Engineer: What surface does this minibinder cover? The target is an anti-sigma factor antagonist from Streptomycetaceae.

Target: MNSVLHLGLVDTRGQTAALAVAGELDLFTAADLGRGVEEVLNEYSTVILDLAGVTFCDSSGLNALLHLRRHAQDTGGQLALAAPPAQMLRLLTLTGMDSVFALYGSLAEAWAAHPTPGAPPTA

Starting binder: SEERERIERRQARIFDEVLPRYLELREENGGEVDEELIDVFMSDLDELMDRIKEIYEEEEAEQ

Analyst: Its two helices lie across target helices and loops that mix hydrophobic patches with polar and charged groups. All structures and effects of sequence changes here are computed, not measured. Each design is built on and compared with the template, the best binder so far.

Engineer: Binder Glu3, in the first helix, has no stable target contact. How does binding shift, if at all, with Glu3Ile?

Analyst: Predicted binding hardly shifts, so the template stays. Ile3 only grazes target Met1, probably burying too little surface to matter.

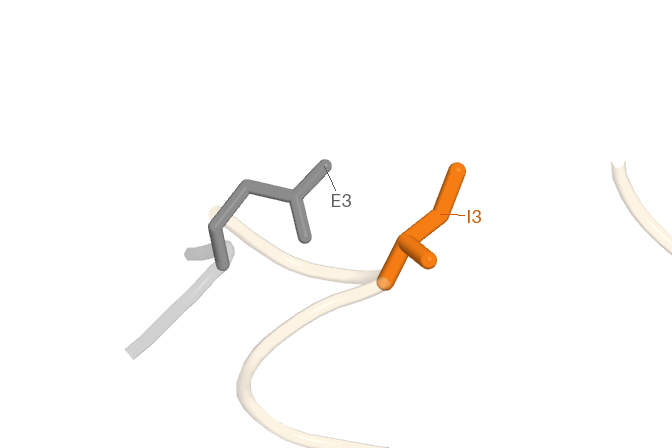
Glu3Ile, with the old side chain gray and the new orange; target residues, otherwise blue, are too distant to appear. Here and below, any dashes link polar atoms that lie close in one sampled model; a bond that most other predictions lack is treated as absent in the text.

Engineer: Binder Arg4 forms a salt bridge with target Glu24. Binder Tyr22 and Phe41 share target Thr95 and Met97, and Phe41 also reaches Leu62 and Leu66. Does Arg4His with Tyr22Gln and Phe41Tyr retain less affinity?

Analyst: Yes, far less is predicted, and no reliable pose emerges. Removing one ring and adding a hydroxyl to another may spoil a hydrophobic patch, but no replacement can be blamed alone.

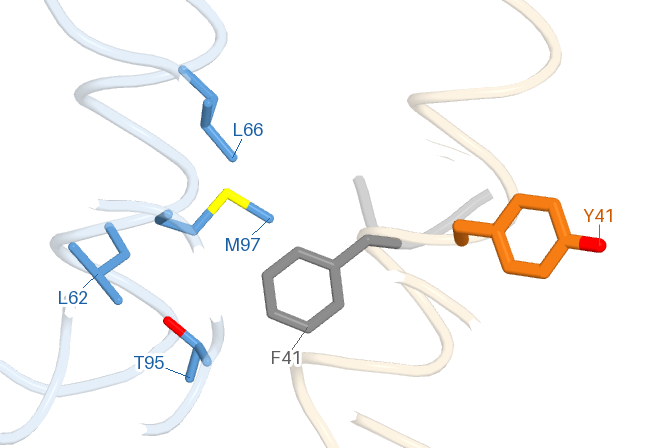
Phe41Tyr with target Leu62, Leu66, Thr95 and Met97.

Engineer: Binder Tyr22 also hydrogen-bonds to target Thr95's backbone, Leu45 rests on target Asn63, and Arg6 has no steady partner. Rate Arg6Ala with Tyr22Met and Leu45Asn: helps, hurts, or neutral?

Analyst: It hurts predicted binding badly. Met22 and Asn45 keep the same neighbors, but methionine cannot supply tyrosine's hydrogen bond, which may be part of the cost.

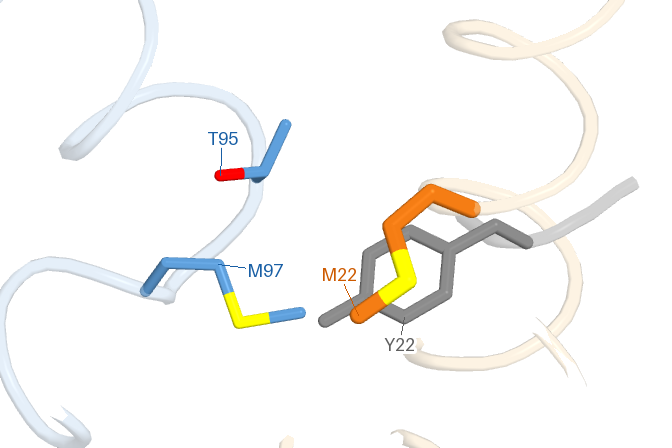
Tyr22Met with target Thr95 and Met97.

Engineer: Binder Arg26 hydrogen-bonds to target Thr95's backbone, Asp39 pairs with target Arg70, and Tyr56 lies against target Phe28. Is Arg26Lys with Asp39Glu and Tyr56Ala likely to gain or lose affinity?

Analyst: It is predicted to lose affinity. Glu39 keeps the salt bridge, but Lys26 merely brushes the target and Ala56 loses Phe28. The missing aromatic packing plausibly contributes.

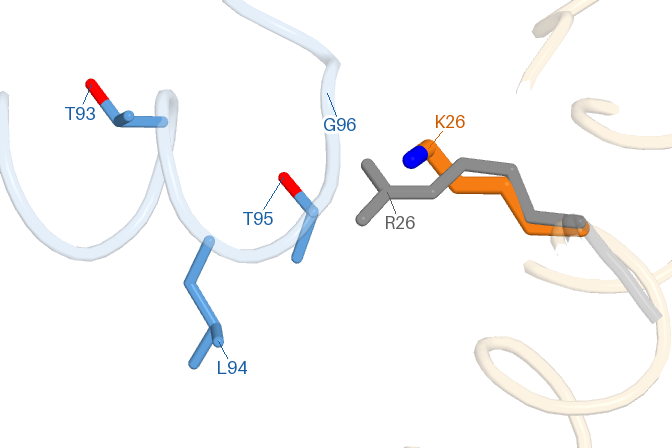
Arg26Lys with target Thr93, Leu94, Thr95 and Gly96.

Engineer: Binder Phe15 sits on target Ser59 and Leu91, and Ile38 on target Met97 and Val100. How does binding shift with Phe15Tyr and Ile38Trp, plus Glu3Leu outside the interface?

Analyst: It shifts sharply downward in the prediction, with no dependable pose. The larger side chains may not fit, though there are no contacts to confirm that.

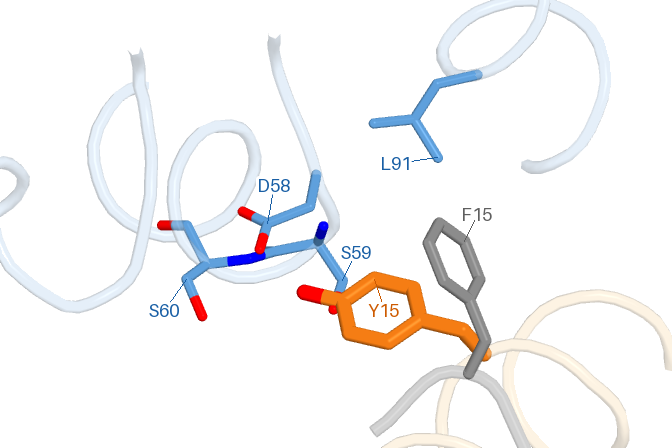
Phe15Tyr overlaid on the template's pose, with target Asp58, Ser59, Ser60 and Leu91.

Engineer: Binder Gln11, in the first helix, hydrogen-bonds to target Asp58. Does Gln11Trp, with Ile38Val at the hydrophobic patch, retain less affinity?

Analyst: Yes, much less is expected. Val38 still meets target Met97 and Val100, while Trp11 leans on target Ser59 without a hydrogen bond. A bulky ring probably suits this polar spot poorly.

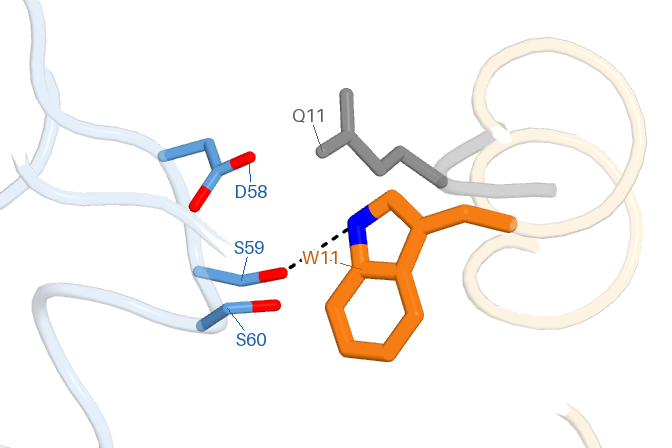
Gln11Trp with target Asp58, Ser59 and Ser60.

Engineer: Binder Asp46 hydrogen-bonds to target Asn63 and His67, while Tyr22 and Ile38 both touch target Met97. How do you rate Tyr22Phe with Ile38Gln and Asp46Leu?

Analyst: It hurts greatly in the prediction, and the binder's placement is uncertain. Removing hydrogen-bonding groups while making a hydrophobic contact polar could mismatch both kinds of surface.

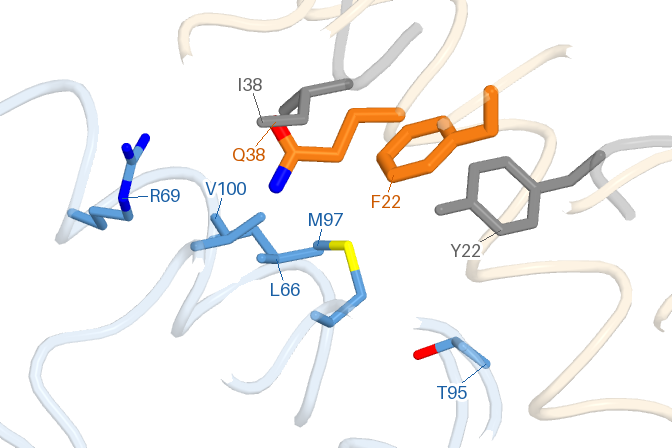
Ile38Gln and Tyr22Phe with target Leu66, Arg69, Thr95, Met97 and Val100.

Engineer: Binder Met49, in the second helix, lies against target Leu27, Ser60 and Asn63. Assess whether Met49Asp gains or loses affinity.

Analyst: A large gain is predicted, and this becomes the template. Asp49 still touches Leu27 and now hydrogen-bonds to Ser60 and Asn63, while binder Gln11 gains a bond to target Ser59. The short carboxylate apparently satisfies hydroxyl and amide groups that methionine only covers.

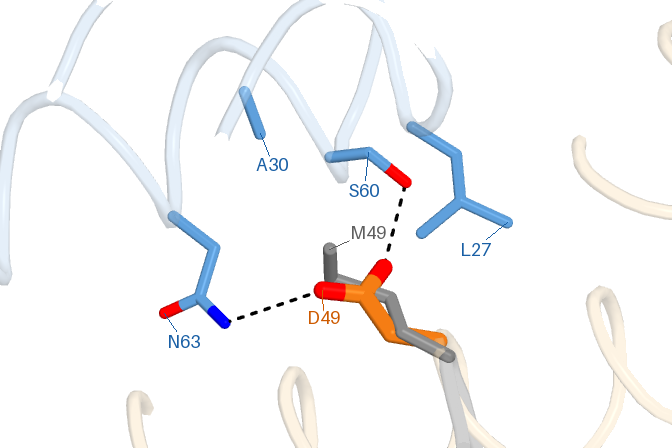
Met49Asp with target Leu27, Ala30, Ser60 and Asn63.

Engineer: Binder Asp39, on the same helix, has its salt bridge to target Arg70. Does Asp39Tyr shift binding?

Analyst: Modelled binding shifts far downward, leaving no trustworthy pose. Tyrosine is bulky and neutral, so the likely cause is losing the charge that complements Arg70.

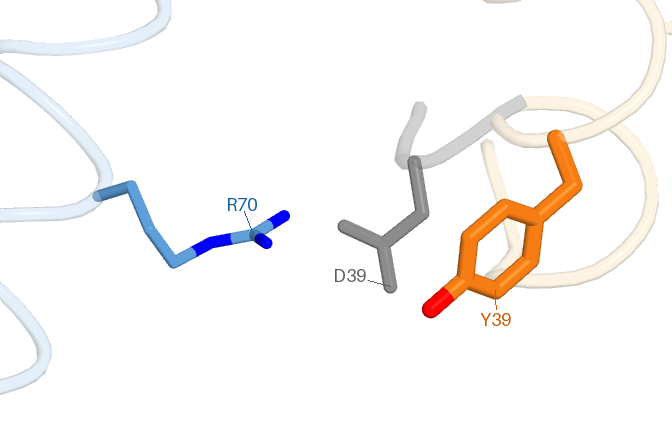
Asp39Tyr overlaid on the template's pose, with target Arg70.

Engineer: Binder Gln11 now hydrogen-bonds to target Ser59 and Ser60, and Lys53 touches target Leu27. Does Gln11Met with Lys53Arg retain less affinity?

Analyst: Yes, far less, as computed. Arg53 keeps Leu27, but Met11 has no lasting contact. As with tryptophan, this suggests that glutamine's amide matters, although neither design isolates it.

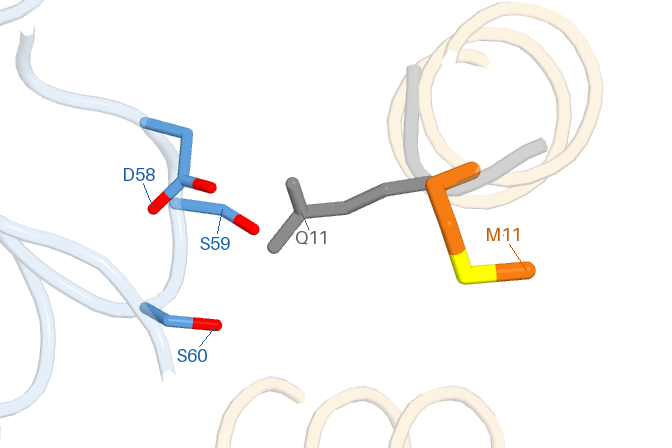
Gln11Met with target Asp58, Ser59 and Ser60.

Engineer: In this template, binder Arg26 only skims target Thr95 and Gly96, while Tyr56 still meets target Phe28. Does Arg26Met with Tyr56Pro help, hurt, or neither?

Analyst: It hurts predicted binding severely. Met26 remains marginal, and Pro56 gives up Phe28. Proline also lacks a backbone amide hydrogen, so it may disturb the second helix.

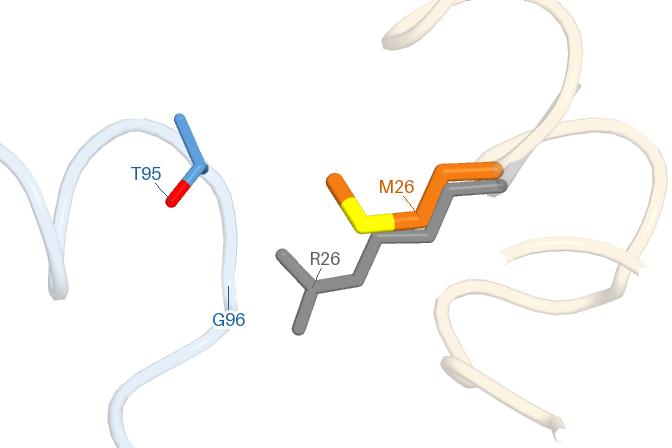
Arg26Met with target Thr95 and Gly96.

Engineer: Binder Phe41 nestles among target Leu62, Leu66, Thr95 and Met97. Is Phe41Val likely to gain or lose affinity?

Analyst: A heavy loss is predicted. Val41 reaches only Met97. This replacement comes alone, so it is good evidence that the patch needs a large hydrophobic side chain to fill it.

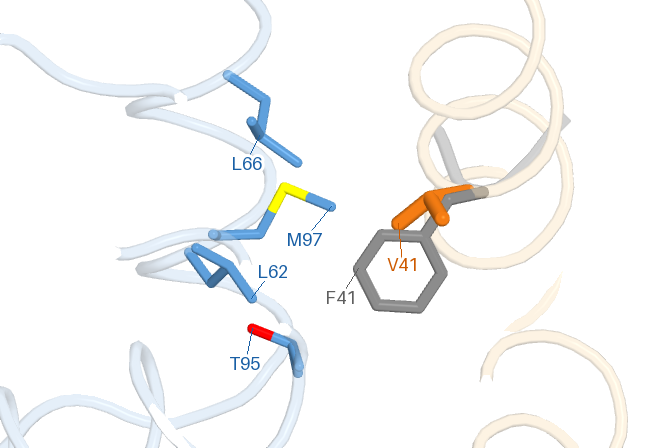
Phe41Val with target Leu62, Leu66, Thr95 and Met97.

Engineer: Binder Arg4 now contacts target Ser3, Glu24 and Asp26, and Asp49 bonds to target Ser60 and Asn63. Which way does binding shift, if at all, with Arg4His and Asp49Pro?

Analyst: Steeply downward, in the prediction. His4 moves onto target Phe28, Pro49 keeps only target Leu27, and binder Lys53 and Tyr56 lose their packing. Proline removes the hydrogen bonds and may distort the helix beyond it.

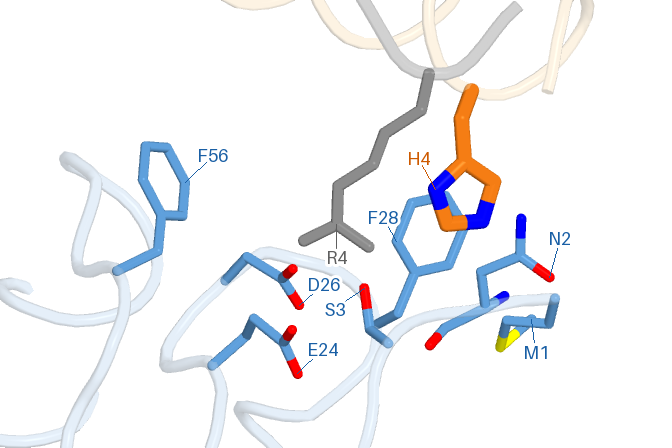
Arg4His with nearby target residues, including Ser3, Glu24, Asp26 and Phe28.

Engineer: Binder Tyr22 holds target Thr95 and Met97, Asp39 pairs with target Arg70, and Leu48 grazes target Ser59. Does Tyr22Ile with Asp39Gln and Leu48Gln retain less affinity?

Analyst: Yes, predicted affinity is far lower. Ile22 touches Thr95 without a hydrogen bond, Gln39 scarcely reaches Arg70, and Gln48 has no stable partner. Losing the backbone bond and the salt bridge could both contribute.

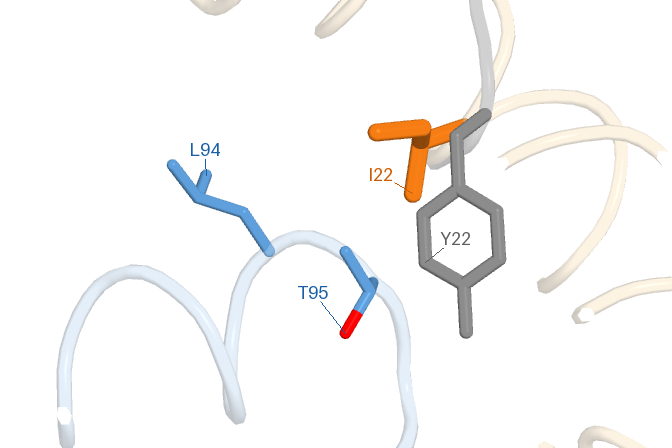
Tyr22Ile with target Leu94 and Thr95.

Engineer: Binder Val33, in the loop between the helices, touches target Val100, while binder Ile14 and Glu62 have no steady target contacts. Rate Ile14Glu with Val33Ile and Glu62Ala.

Analyst: It helps predicted binding, and all three enter the template. Ile33 covers target Gly96 as well as Val100, and binder Arg4 gains contacts with target Met1 and Phe28, though binder Gln11 loses some of its own. Isoleucine's extra reach may help, but the other replacements could act indirectly.

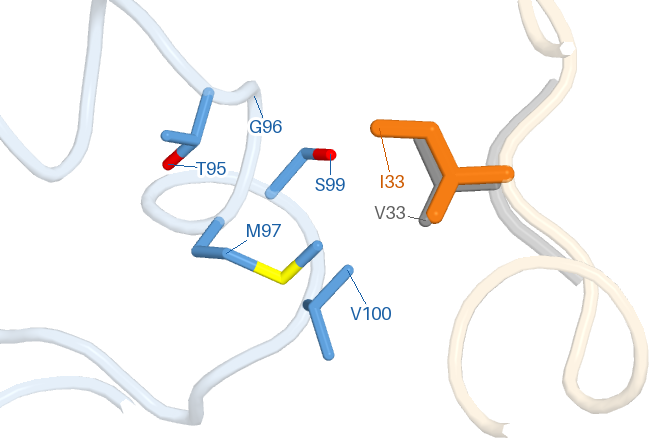
Val33Ile with target Thr95, Gly96, Met97, Ser99 and Val100.

Engineer: Binder Arg4 hydrogen-bonds to target Ser3 and the Met1 backbone, and rests on target Phe28. Would Arg4Gln gain or lose affinity?

Analyst: Likely neither; predicted affinity holds, and the template stays. Gln4 bonds to target Ser3 and the Asn2 backbone, suggesting that a positive charge is dispensable here.

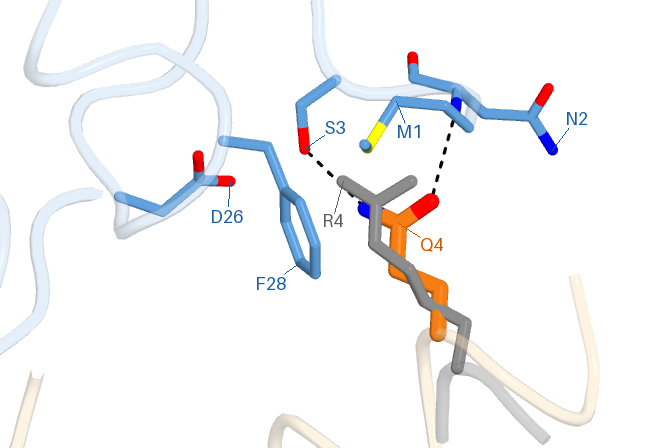
Arg4Gln with target Met1, Asn2, Ser3, Asp26 and Phe28.

Engineer: Binder Phe15 covers target Ser59 and Leu91, while Leu23 just brushes target Leu94. How does binding shift with Phe15Asn and Leu23Phe?

Analyst: It shifts far downward, as modelled. Phe23 settles against Leu94, but Asn15 loses contact, and binder Leu19, Phe41 and Asp49 also shed interactions. The ring at position 15 may help seat the wider interface.

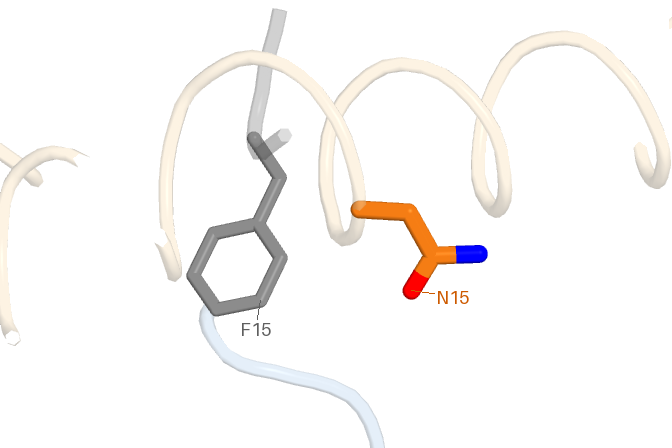
Phe15Asn, with no target residue near enough to draw.

Engineer: Late in the second helix, binder Ile52 presses on target Leu27, which Lys53 now only grazes. Does Ile52Met with Lys53His retain less affinity?

Analyst: No, it is predicted to hold more, and both join the template. Met52 and His53 each lie against Leu27, and binder Ile7 and Glu8 gain contact with target Phe28. Closer packing around this loop may outweigh binder Glu8 approaching the like-charged target Asp26.

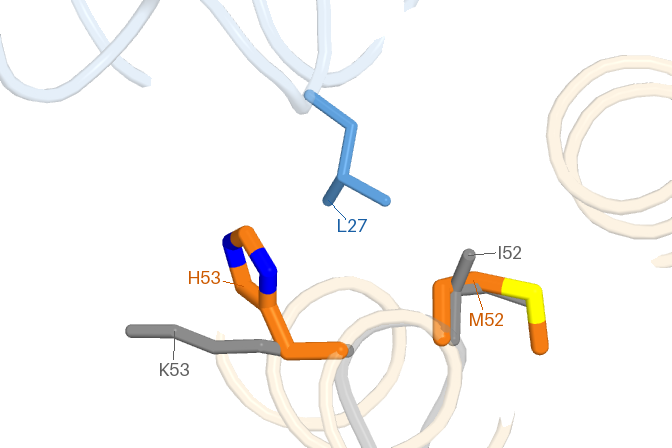
Ile52Met and Lys53His with target Leu27.

Engineer: Binder Ser1 shares a backbone hydrogen bond with target Met1, Phe15 covers target Ser59 and Leu91, and Asp49 bonds to target Ser60 and Asn63. Rate Ser1Leu with Phe15His and Asp49Tyr.

Analyst: It hurts predicted binding greatly. Leu1 loses contact, and His15 touches only lightly. Tyr49 bonds to Ser60's backbone but loses Asn63, and binder Gln11 loses its bonds to the target serines. Tyrosine may crowd that polar site, though its share of the loss is unclear.

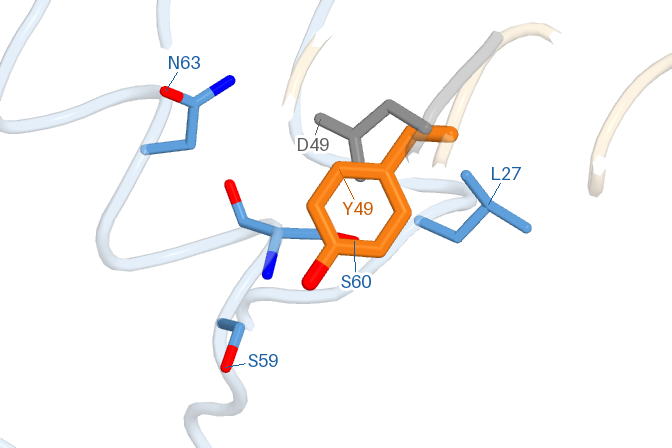
Asp49Tyr with target Leu27, Ser59, Ser60 and Asn63.

Engineer: Which design is best overall?

Analyst: The one carrying Ile14Glu, Val33Ile, Met49Asp, Ile52Met, Lys53His and Glu62Ala. It is predicted to bind far better than the start, with a confidently modelled interface.

Final binder: SEERERIERRQAREFDEVLPRYLELREENGGEIDEELIDVFMSDLDELDDRMHEIYEEEEAAQ

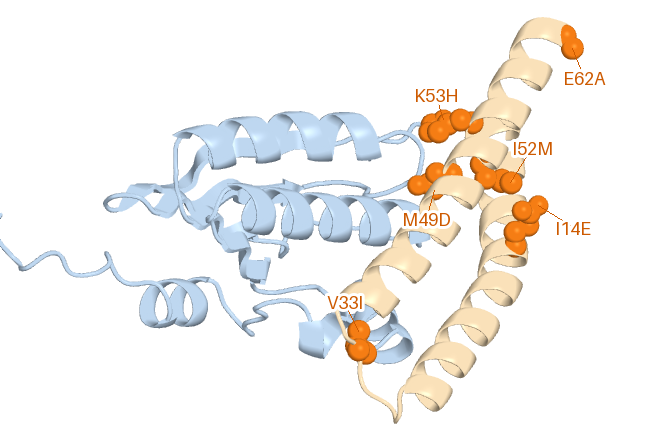
The final complex, with the target pale blue, the binder pale orange and the replaced side chains as orange spheres.

Engineer: What does this target want from a binder?

Analyst: The predictions favor hydrogen-bonding partners for target Ser59, Ser60, Asn63 and His67. Binder Asp49 is the clearest case, accompanied by Gln11 and Asp46. They also favor a negative charge at binder position 39, facing target Arg70.

Around these, they favor well-fitted packing: binder Phe41 on the target's Leu62, Leu66 and Met97 patch and, judging from combined replacements, Phe15 on target Leu91 and Tyr22 bonded to target Thr95. With the same caveat, binder Ile33 suits target Gly96 and Val100, while binder Met52, His53 and Tyr56 suit the target's Leu27 and Phe28 loop.

They argue against shrinking the binder's aromatic contacts, neutralizing its Asp39, placing bulky or hydrophobic groups at its positions 11 and 49, and putting proline in its second helix.